Side-chain replacements in a minibinder against a STAS/SEC14 domain-containing protein

The target was a STAS/SEC14 domain-containing protein from Cyanophyceae.

Target sequence: MAQSINLDIPDSIVQQAQQLASQSQQRIEDVLVERLTHSFTEHPVETLPDSQILALCNMQLDEQQQETLNTLTEKQREDDLTPADSQELQFLMGLYRRGLLRKAKALKIAVERGLLPPLSAA

Starting binder sequence: SREELKRRLRELIAERRSGRGDAAEIDREIERVLFQLGMPGFGSRPFTSAEEQARFMRRNGLDEPIKALAAELTSPEDDDSEVEAFIARLN

Predicted complex (target, then binder):
């Protein structure tokens, strides 16, 4: 479950975020959350504290994001993407690609640190 | 089913590590199974051929990440427990 906070954001940042939101047909809040999420996921996985390693192990697109991604890839296979659809597909696929690699690394590190037991113990 | 895909993935990894057989064909099979396990929405709708799946993966930039995952899982540096931890936690 996401938490809510209140922020005072400089006008120039708001203006840039609004332009991006309009171009991608997103709310300004979604653009800001995406940028913050991307910034925190740029760190080498090997350096993250245990709690963040475990969070990455469980990371996945939520149901709405997954449903939207499925719809857009069906449109792509039928060559029926608008430019706006293509931008949204690129965004969601980018989240998926980056998440997939970081999740795989996080799982290996979690086993190395003893945070998750090996499942095959025989 | 997902359990069958996971069993198939284990078999392919073991075969790849054995050094027998056609390594390139085994790697392609590993990549195909990883794609189906990692993207259930895409894997529930069949492609008409392996070539169609490969083209879809390249178009969406998935070929390189999935190839990298396959290499991690078949590395001689990994032990079976790391491979099992990964397989158990695929979505």
């Amino acid at each position: 479950m996401a938490q809510s906070i209140n922020l005072d954001i400089p006008d120039s940042i708001v203006q840039q975020a609004q332009q991006l939101a309009s171009q991608s047909q997103q709310r300004i809040e979604d653009v800001l959350v995406e940028r913050l999420t991307h910034s925190f996921t740029e760190h080498p996985v090997e350096t993250l504290p245990d709690s963040q390693i475990l969070a990455l192990c469980n990371m996945q697109l939520d149901e709405q994001q997954q449903e939207t991604l499925n719809t857009l890839t069906e449109k792509q296979r039928e060559d029926d993407l608008t430019p706006a659809d293509s931008q949204e597909l690129q965004f969601l696929m980018g989240l998926y690609r980056r998440g997939l690699l970081r999740k795989a690394k996080a799982l290996k590190i979690a086993v190395e640190r003893g945070l998750l037991p090996p499942l095959s113990a025989a | 089913s997902r359990e069958e895909l996971k069993r198939r993935l284990r078999e392919l990894i073991a075969e790849r590590r054995s050094g027998r057989g056609d390594a390139a064909e085994i790697d392609r099979e590993i990549e195909r199974v990883l794609f189906q396990l990692g993207m259930p929405g895409f894997g529930s709708r069949p492609f008409t051929s392996a070539e169609e799946q490969a083209r879809f993966m390249r178009r969406n930039g998935l070929d390189e990440p999935i190839k990298a995952l396959a290499a991690e899982l078949t590395s001689p540096e990994d032990d079976d427990s790391e491979v099992e931890a990964f397989i158990a936690r695929l979505n």

All structures and binding outcomes below were predicted by computation, and none was measured.

Step 1. Carrying R89→L, the binder was predicted to attach far less firmly than the starting design. In binder helix 5, R89 had rested against target L107 and L116. Leucine would seem to suit such nonpolar neighbours, but the variant could not be placed reliably, so the cause remained unclear. The starting design stayed.

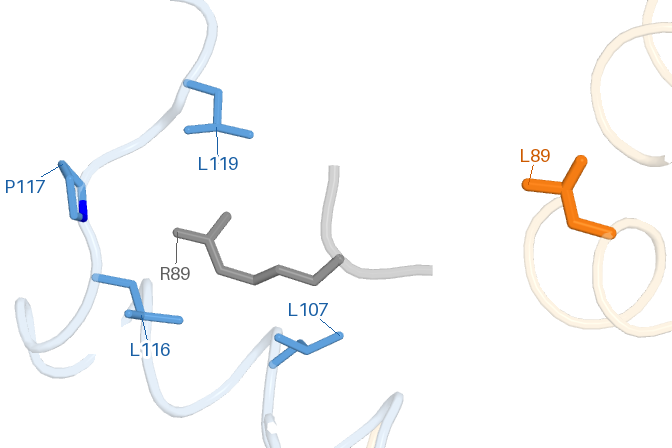
R89→L near target L107, L116, P117 and L119, with the variant laid onto the earlier pose (old side chain gray, new one orange, target residues blue). The close-ups each come from a single predicted structure, whose polar contacts are dashed; the text goes by what most predictions agree on, which may be fewer bonds.

Step 2. I judged G38→N about neutral for predicted binding. G38, in binder helix 2, had formed a backbone hydrogen bond to target Y96. Asparagine leaned on target L100 instead, while both that bond and the one from binder M39 to Y96 disappeared. The new packing may have offset these losses. The replacement was not kept.

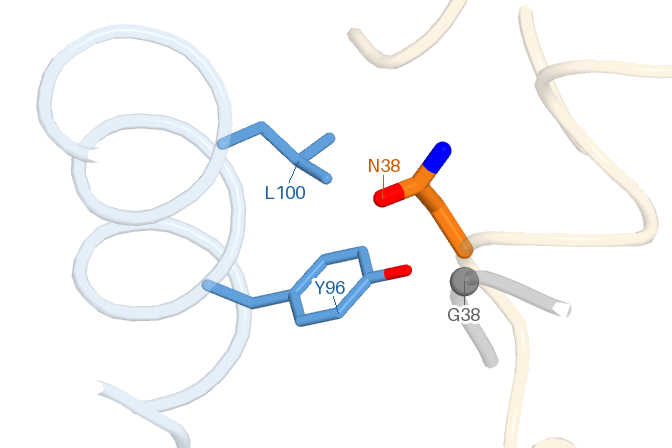
G38→N beside target Y96 and L100.

Step 3. With F47→L and F56→W, the modelled complex appeared far less stable than the starting one. Binder F47, in a loop, and F56, in helix 3, had both lain against target R77, with F56 also reaching target T73. No dependable pose emerged. Removing one ring and enlarging the other may have spoiled the fit around the arginine, though neither change was isolated. Both were dropped.

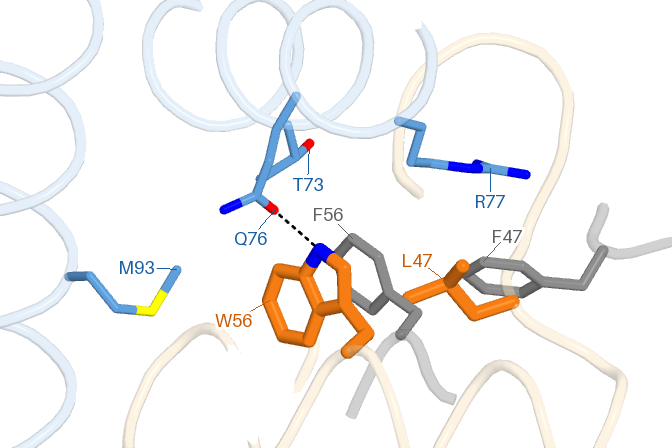
F56→W and F47→L with target T73, Q76, R77 and M93.

Step 4. Carrying N60→H and R89→Q, the binder was expected to hold the target less firmly. N60, in binder helix 3, had hydrogen-bonded to target Q76, touched M93 and made a backbone hydrogen bond to R97. A bulkier histidine might not reproduce that geometry, and glutamine shortened the side chain facing target L107 and L116. The variant's placement was uncertain, and either replacement could have been responsible. Neither was kept.

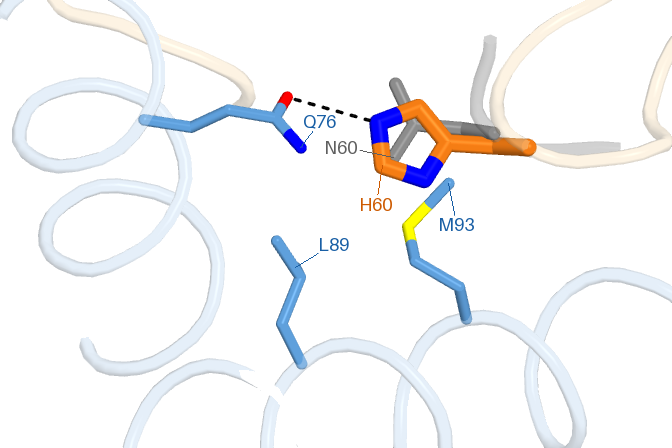
N60→H among target Q76, L89 and M93.

Step 5. I called G43→I a winner for predicted binding. This binder loop glycine had made no lasting contact, and isoleucine only grazed target T73 and R77. Its neighbours changed more: binder F42 gained packing on target N70 and exchanged its packing on T73 for a backbone hydrogen bond, while binder S44 bonded to N70. A branched residue restricts backbone motion, so it may have settled the loop in a useful shape. Binder M39 lost its bond to target Y96, and binder S81 left target P118. This became the best design so far.

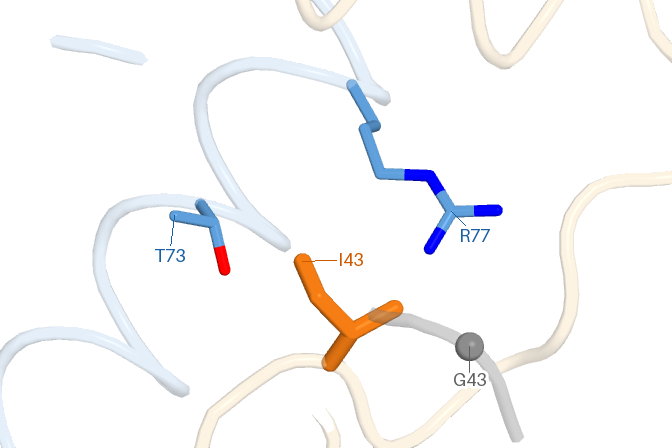
G43→I near target T73 and R77, with the old binder laid onto the new pose.

Step 6. With L69→Q and F86→R, the computed complex looked far less stable than the best design so far. Binder L69, in helix 4, had covered target L100, and binder F86, in helix 5, had covered target A104 and L107. Polar and charged groups plausibly suited this hydrophobic stretch poorly, but there was no trustworthy pose and no way to divide the blame. The pair was discarded.

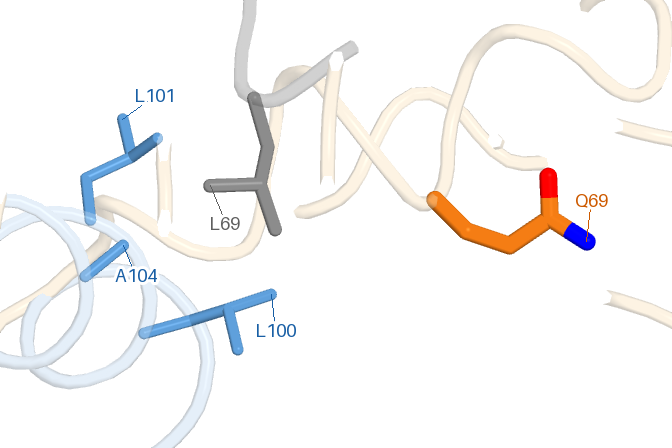
L69→Q near target L100, L101 and A104, with the variant laid onto the earlier pose.

Step 7. Carrying R89→L, now alongside I43, the binder was predicted to attach much more weakly. The arginine had still been lying against target L107 and L116, and the leucine variant again found no convincing placement. The altered loop evidently did not compensate, and R89 stayed.

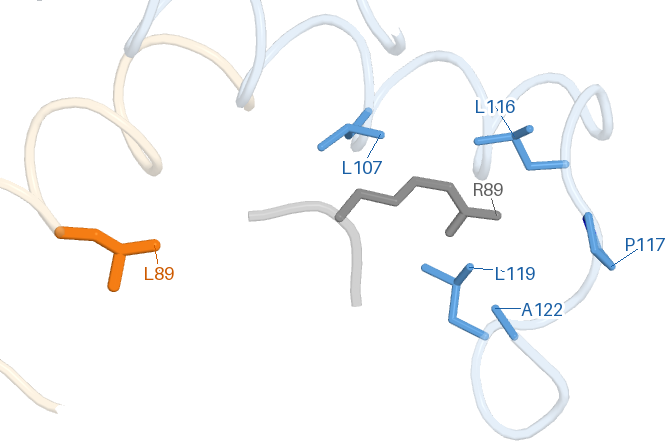
R89→L near target L107, L116, P117, L119 and A122, with the variant laid onto the earlier pose.

Step 8. I rated F47→W a loser for predicted binding. Tryptophan in this binder loop met target R77 as phenylalanine had. However, binder F56 lost its own contact with R77 and binder E84 left target L119, although binder F42 gained target Q66. The larger ring may have disturbed the way two aromatics shared one arginine. F47 was retained.

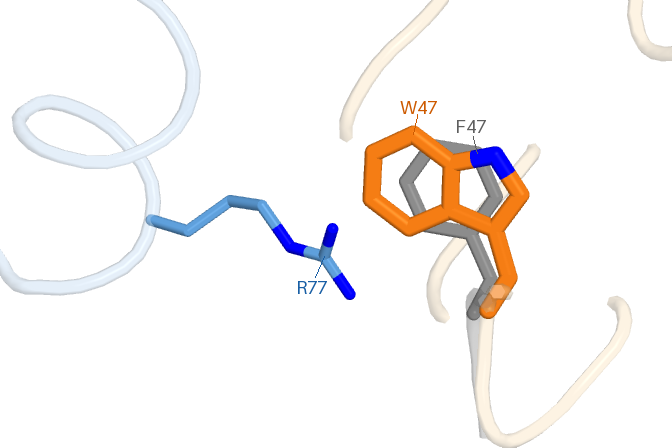
F47→W beside target R77.

Step 9. With P65→Q, the modelled complex appeared much less stable than the best design so far. P65, in binder helix 4, had sat against target L101. Glutamine removed both a compact nonpolar ring and a backbone restraint. Either could have mattered, but without a reliable pose this remained a guess. Proline stayed.

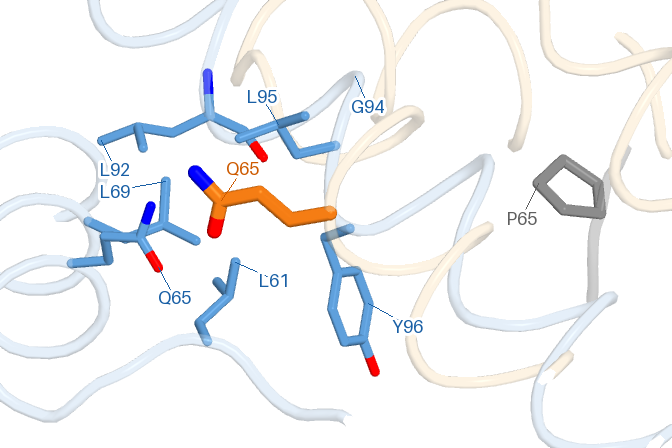
P65→Q with target L61, Q65, L69, L92, G94, L95 and Y96, the variant laid onto the earlier pose.

Step 10. Carrying G38→N and E82→Q, the binder was predicted to attach more firmly. In binder helix 5, E82 had touched target V111 while sitting near the like-charged E112. Glutamine removed that charge, kept V111, added target G114 and L116, and hydrogen-bonded to the backbone of L115 and L116. Binder N38 kept the backbone bond to target Y96, touched L100 and bonded to K103. Binder P65 and I66 took over target L100 from binder L69, and binder E72 lost its salt bridge to target K108. The neutral result of step 2 pointed toward Q82, but N38 made different contacts here, so the credit could not be assigned. Both were carried forward.

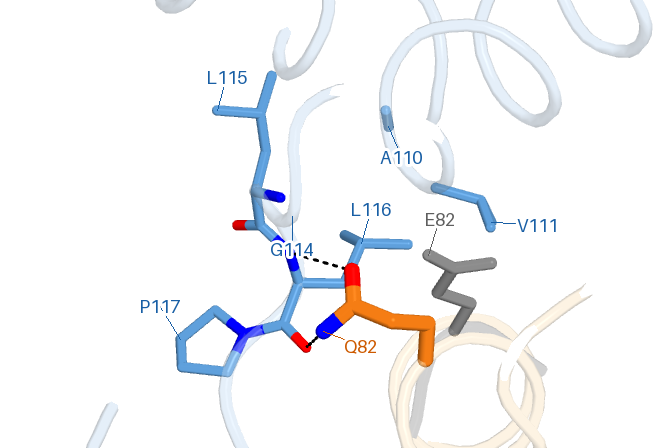
E82→Q with target A110, V111 and G114 through P117, the old binder laid onto the new pose.

Step 11. I counted L62→M a loss for predicted binding. L62, in binder helix 4, had nestled against target M93 and Y96, whereas methionine met Y96 and R97. Binder P65 and I66 also came off target L100. Branched leucine may have fitted this spot better than a flexible chain, despite some new contacts elsewhere. L62 was retained.

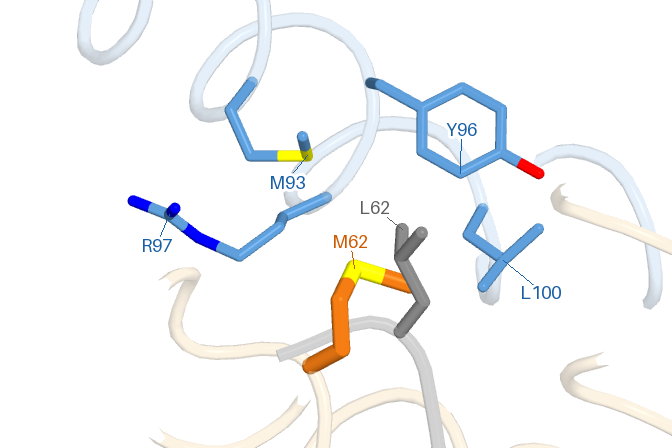
L62→M among target M93, Y96, R97 and L100.

Step 12. With R89→L, the computed complex appeared about as stable as the best design so far. By now binder R89 hydrogen-bonded to the backbone of target P117 and touched L119. Leucine lay against target A110 and P117 instead, and binder F86 gained target V111. Perhaps binder Q82 now helped secure helix 5, making the arginine less critical than in steps 1 and 7. The replacement was not adopted.

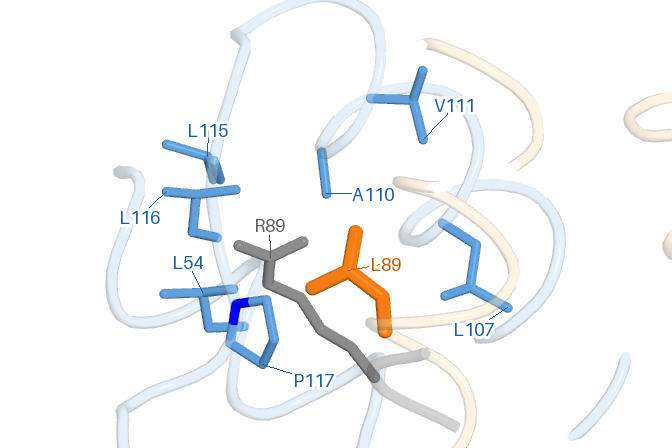
R89→L with target L54, L107, A110, V111 and L115 through P117, the old binder laid onto the new pose.

Step 13. Carrying P40→Q and R89→L, the binder was expected to attach with roughly equal firmness. Neither proline nor glutamine at binder loop position 40 engaged the target consistently. Binder L89 exchanged the arginine's contacts with target P117 and L119 for nonpolar ones with L107 and L116, apparently an even trade. Neither replacement was kept.

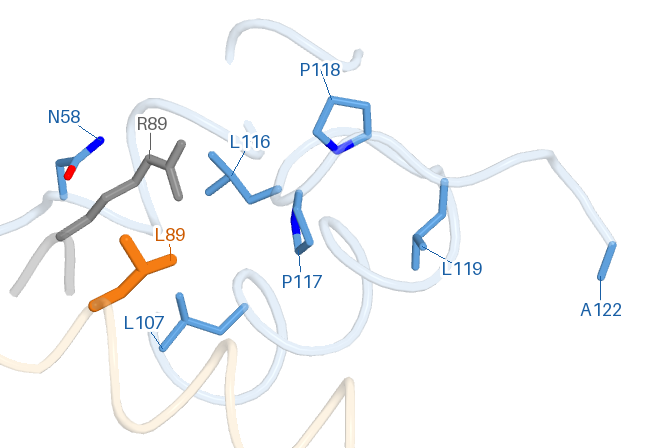
R89→L with target N58, L107, L116 through L119, and A122.

Step 14. I judged A85→G a winner for predicted binding. A85, in binder helix 5, had pressed on target L116, while glycine only brushed L116, P117 and P118. Meanwhile binder S81 regained target P118, and binder R89 regained L116. Glycine usually costs helix stability, but removing the methyl group may have let this helix sit closer to the target loop. G85 was carried forward.

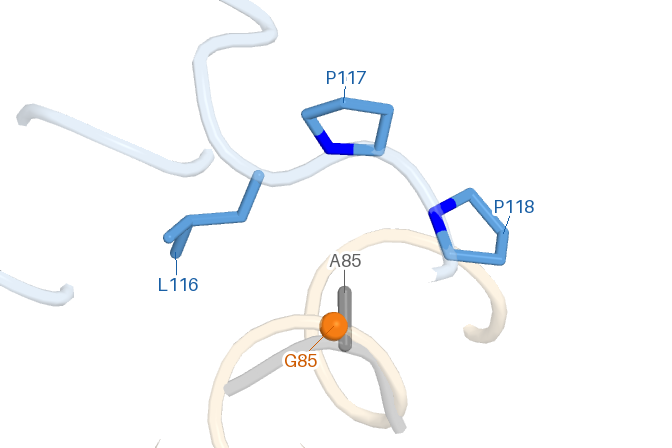
A85→G beside target L116, P117 and P118.

Step 15. With A88→R and R89→L, the modelled complex looked less stable than the best design so far. In binder helix 5, R88 touched target L119 just as alanine had. Binder L89 met target L107 and L116 but gave up L119 and the backbone bond to P117. Farther away, binder N38 lost its bond to target K103, and binder G41 its bond to target Q66. These lost bonds may explain the decline, though the replacements were not separated. Both were dropped.

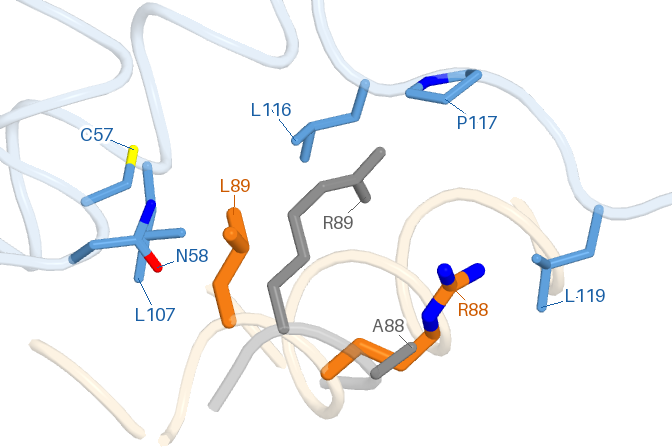
R89→L and A88→R with target C57, N58, L107, L116, P117 and L119.

Step 16. Carrying P40→Q and R89→L, this time alongside G85, the binder was predicted to attach less firmly. Binder Q40 found no steady partner where proline had skimmed target Q60 and Q66, and binder L89 again forfeited target P117 and L119. The same pair had been neutral in step 13, which suggested that G85 had made the arginine's contacts more valuable. The pair was set aside.

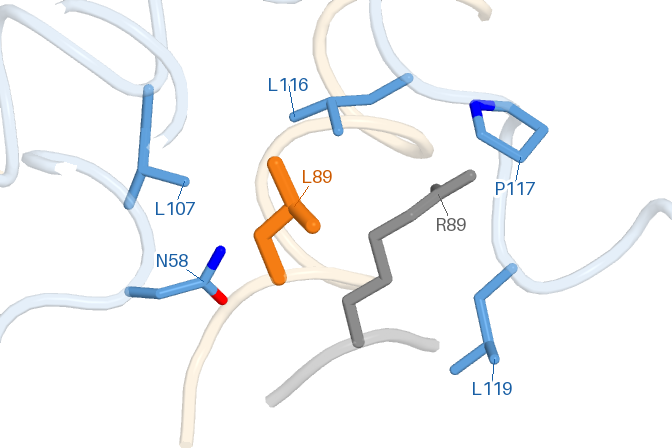
R89→L with target N58, L107, L116, P117 and L119.

Step 17. I called P40→Q with L69→M a winner for predicted binding. Binder Q40 now lay against target Q60, Q66 and Y96, hydrogen-bonding to Q66 and the backbone of L61, as an amide able to donate and accept bonds can. In binder helix 4, M69 kept leucine's contact with target A104 and extended to K103. Q40 had made no such contacts when paired with L89, so its fit seemed to depend on context, and neither replacement was tested alone. Both were carried forward.

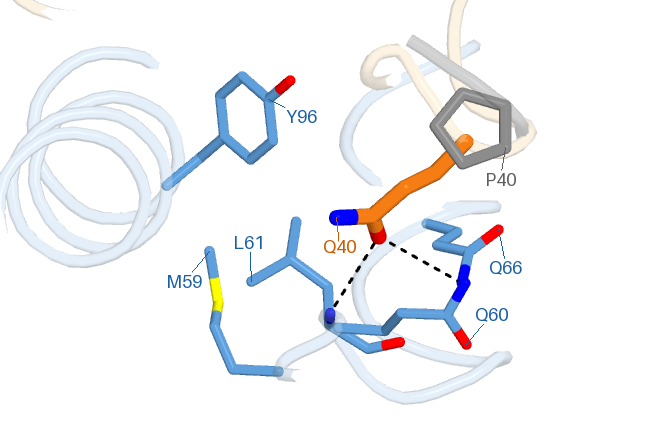
P40→Q among target M59, Q60, L61, Q66 and Y96.

Step 18. With Q82→R and F86→L, the computed complex appeared far less stable than the best design so far. Binder R82 retained only target V111, losing the backbone bonds to L115 and L116. Binder F86 had spanned target C57, K103, L107 and L116, whereas the smaller leucine reached just L107 and V111. Helix 5 thus lost both polar and nonpolar contacts, either of which could have driven the decline. Both replacements were rejected.

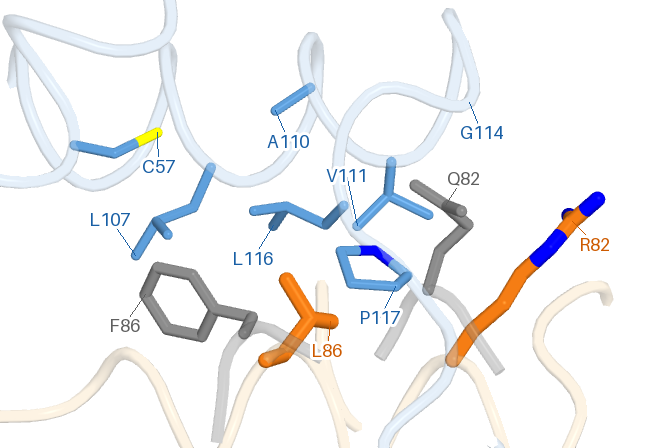
Q82→R and F86→L with target C57, L107, A110, V111, G114, L116 and P117.

The best design overall came from step 17 and carried G38→N, P40→Q, G43→I, L69→M, E82→Q and A85→G. It was predicted to bind far better than the starting design, with a confidently modelled interface.

Final binder sequence: SREELKRRLRELIAERRSGRGDAAEIDREIERVLFQLNMQGFISRPFTSAEEQARFMRRNGLDEPIKAMAAELTSPEDDDSQVEGFIARLN

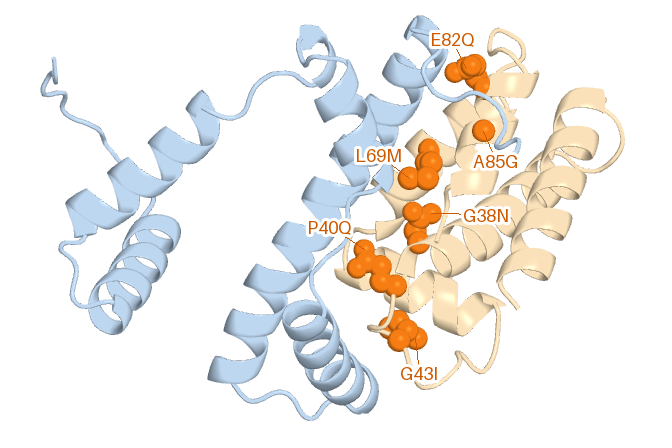
The whole final complex, with the target pale blue, the binder pale orange and side chains that differ from the start as orange spheres.

Along the target helix from M93 to L107, the predictions favored nonpolar binder side chains: leucine at 62, proline at 65, isoleucine at 66, methionine or leucine at 69 and phenylalanine at 86. Around target R77 they favored binder F47 and F56, accompanied by a salt bridge from binder E52, which was never varied.

Around this packing, the favored design used neutral amides for hydrogen bonds. Binder N38 bonded to target K103, binder Q40 to target Q66 and L61, binder N60 to target Q76, and binder Q82 to the backbone of target L115 and L116. Arginine at binder 89 reached the backbone of target P117, and leucine there was at best neutral. Binder I43 and G85 hardly met the target and seemed to help by positioning their neighbours.

The predictions disfavored tryptophan at binder 47, methionine at 62 and glutamine at 65. On the weaker evidence of paired replacements, they also argued against polar or charged residues at binder 69 and 86, changing the rings at 47, 56 and 86, histidine at 60 and arginine at 82. Several replacements fared differently as the rest of the binder changed, so each preference was most dependable in the design where it was found.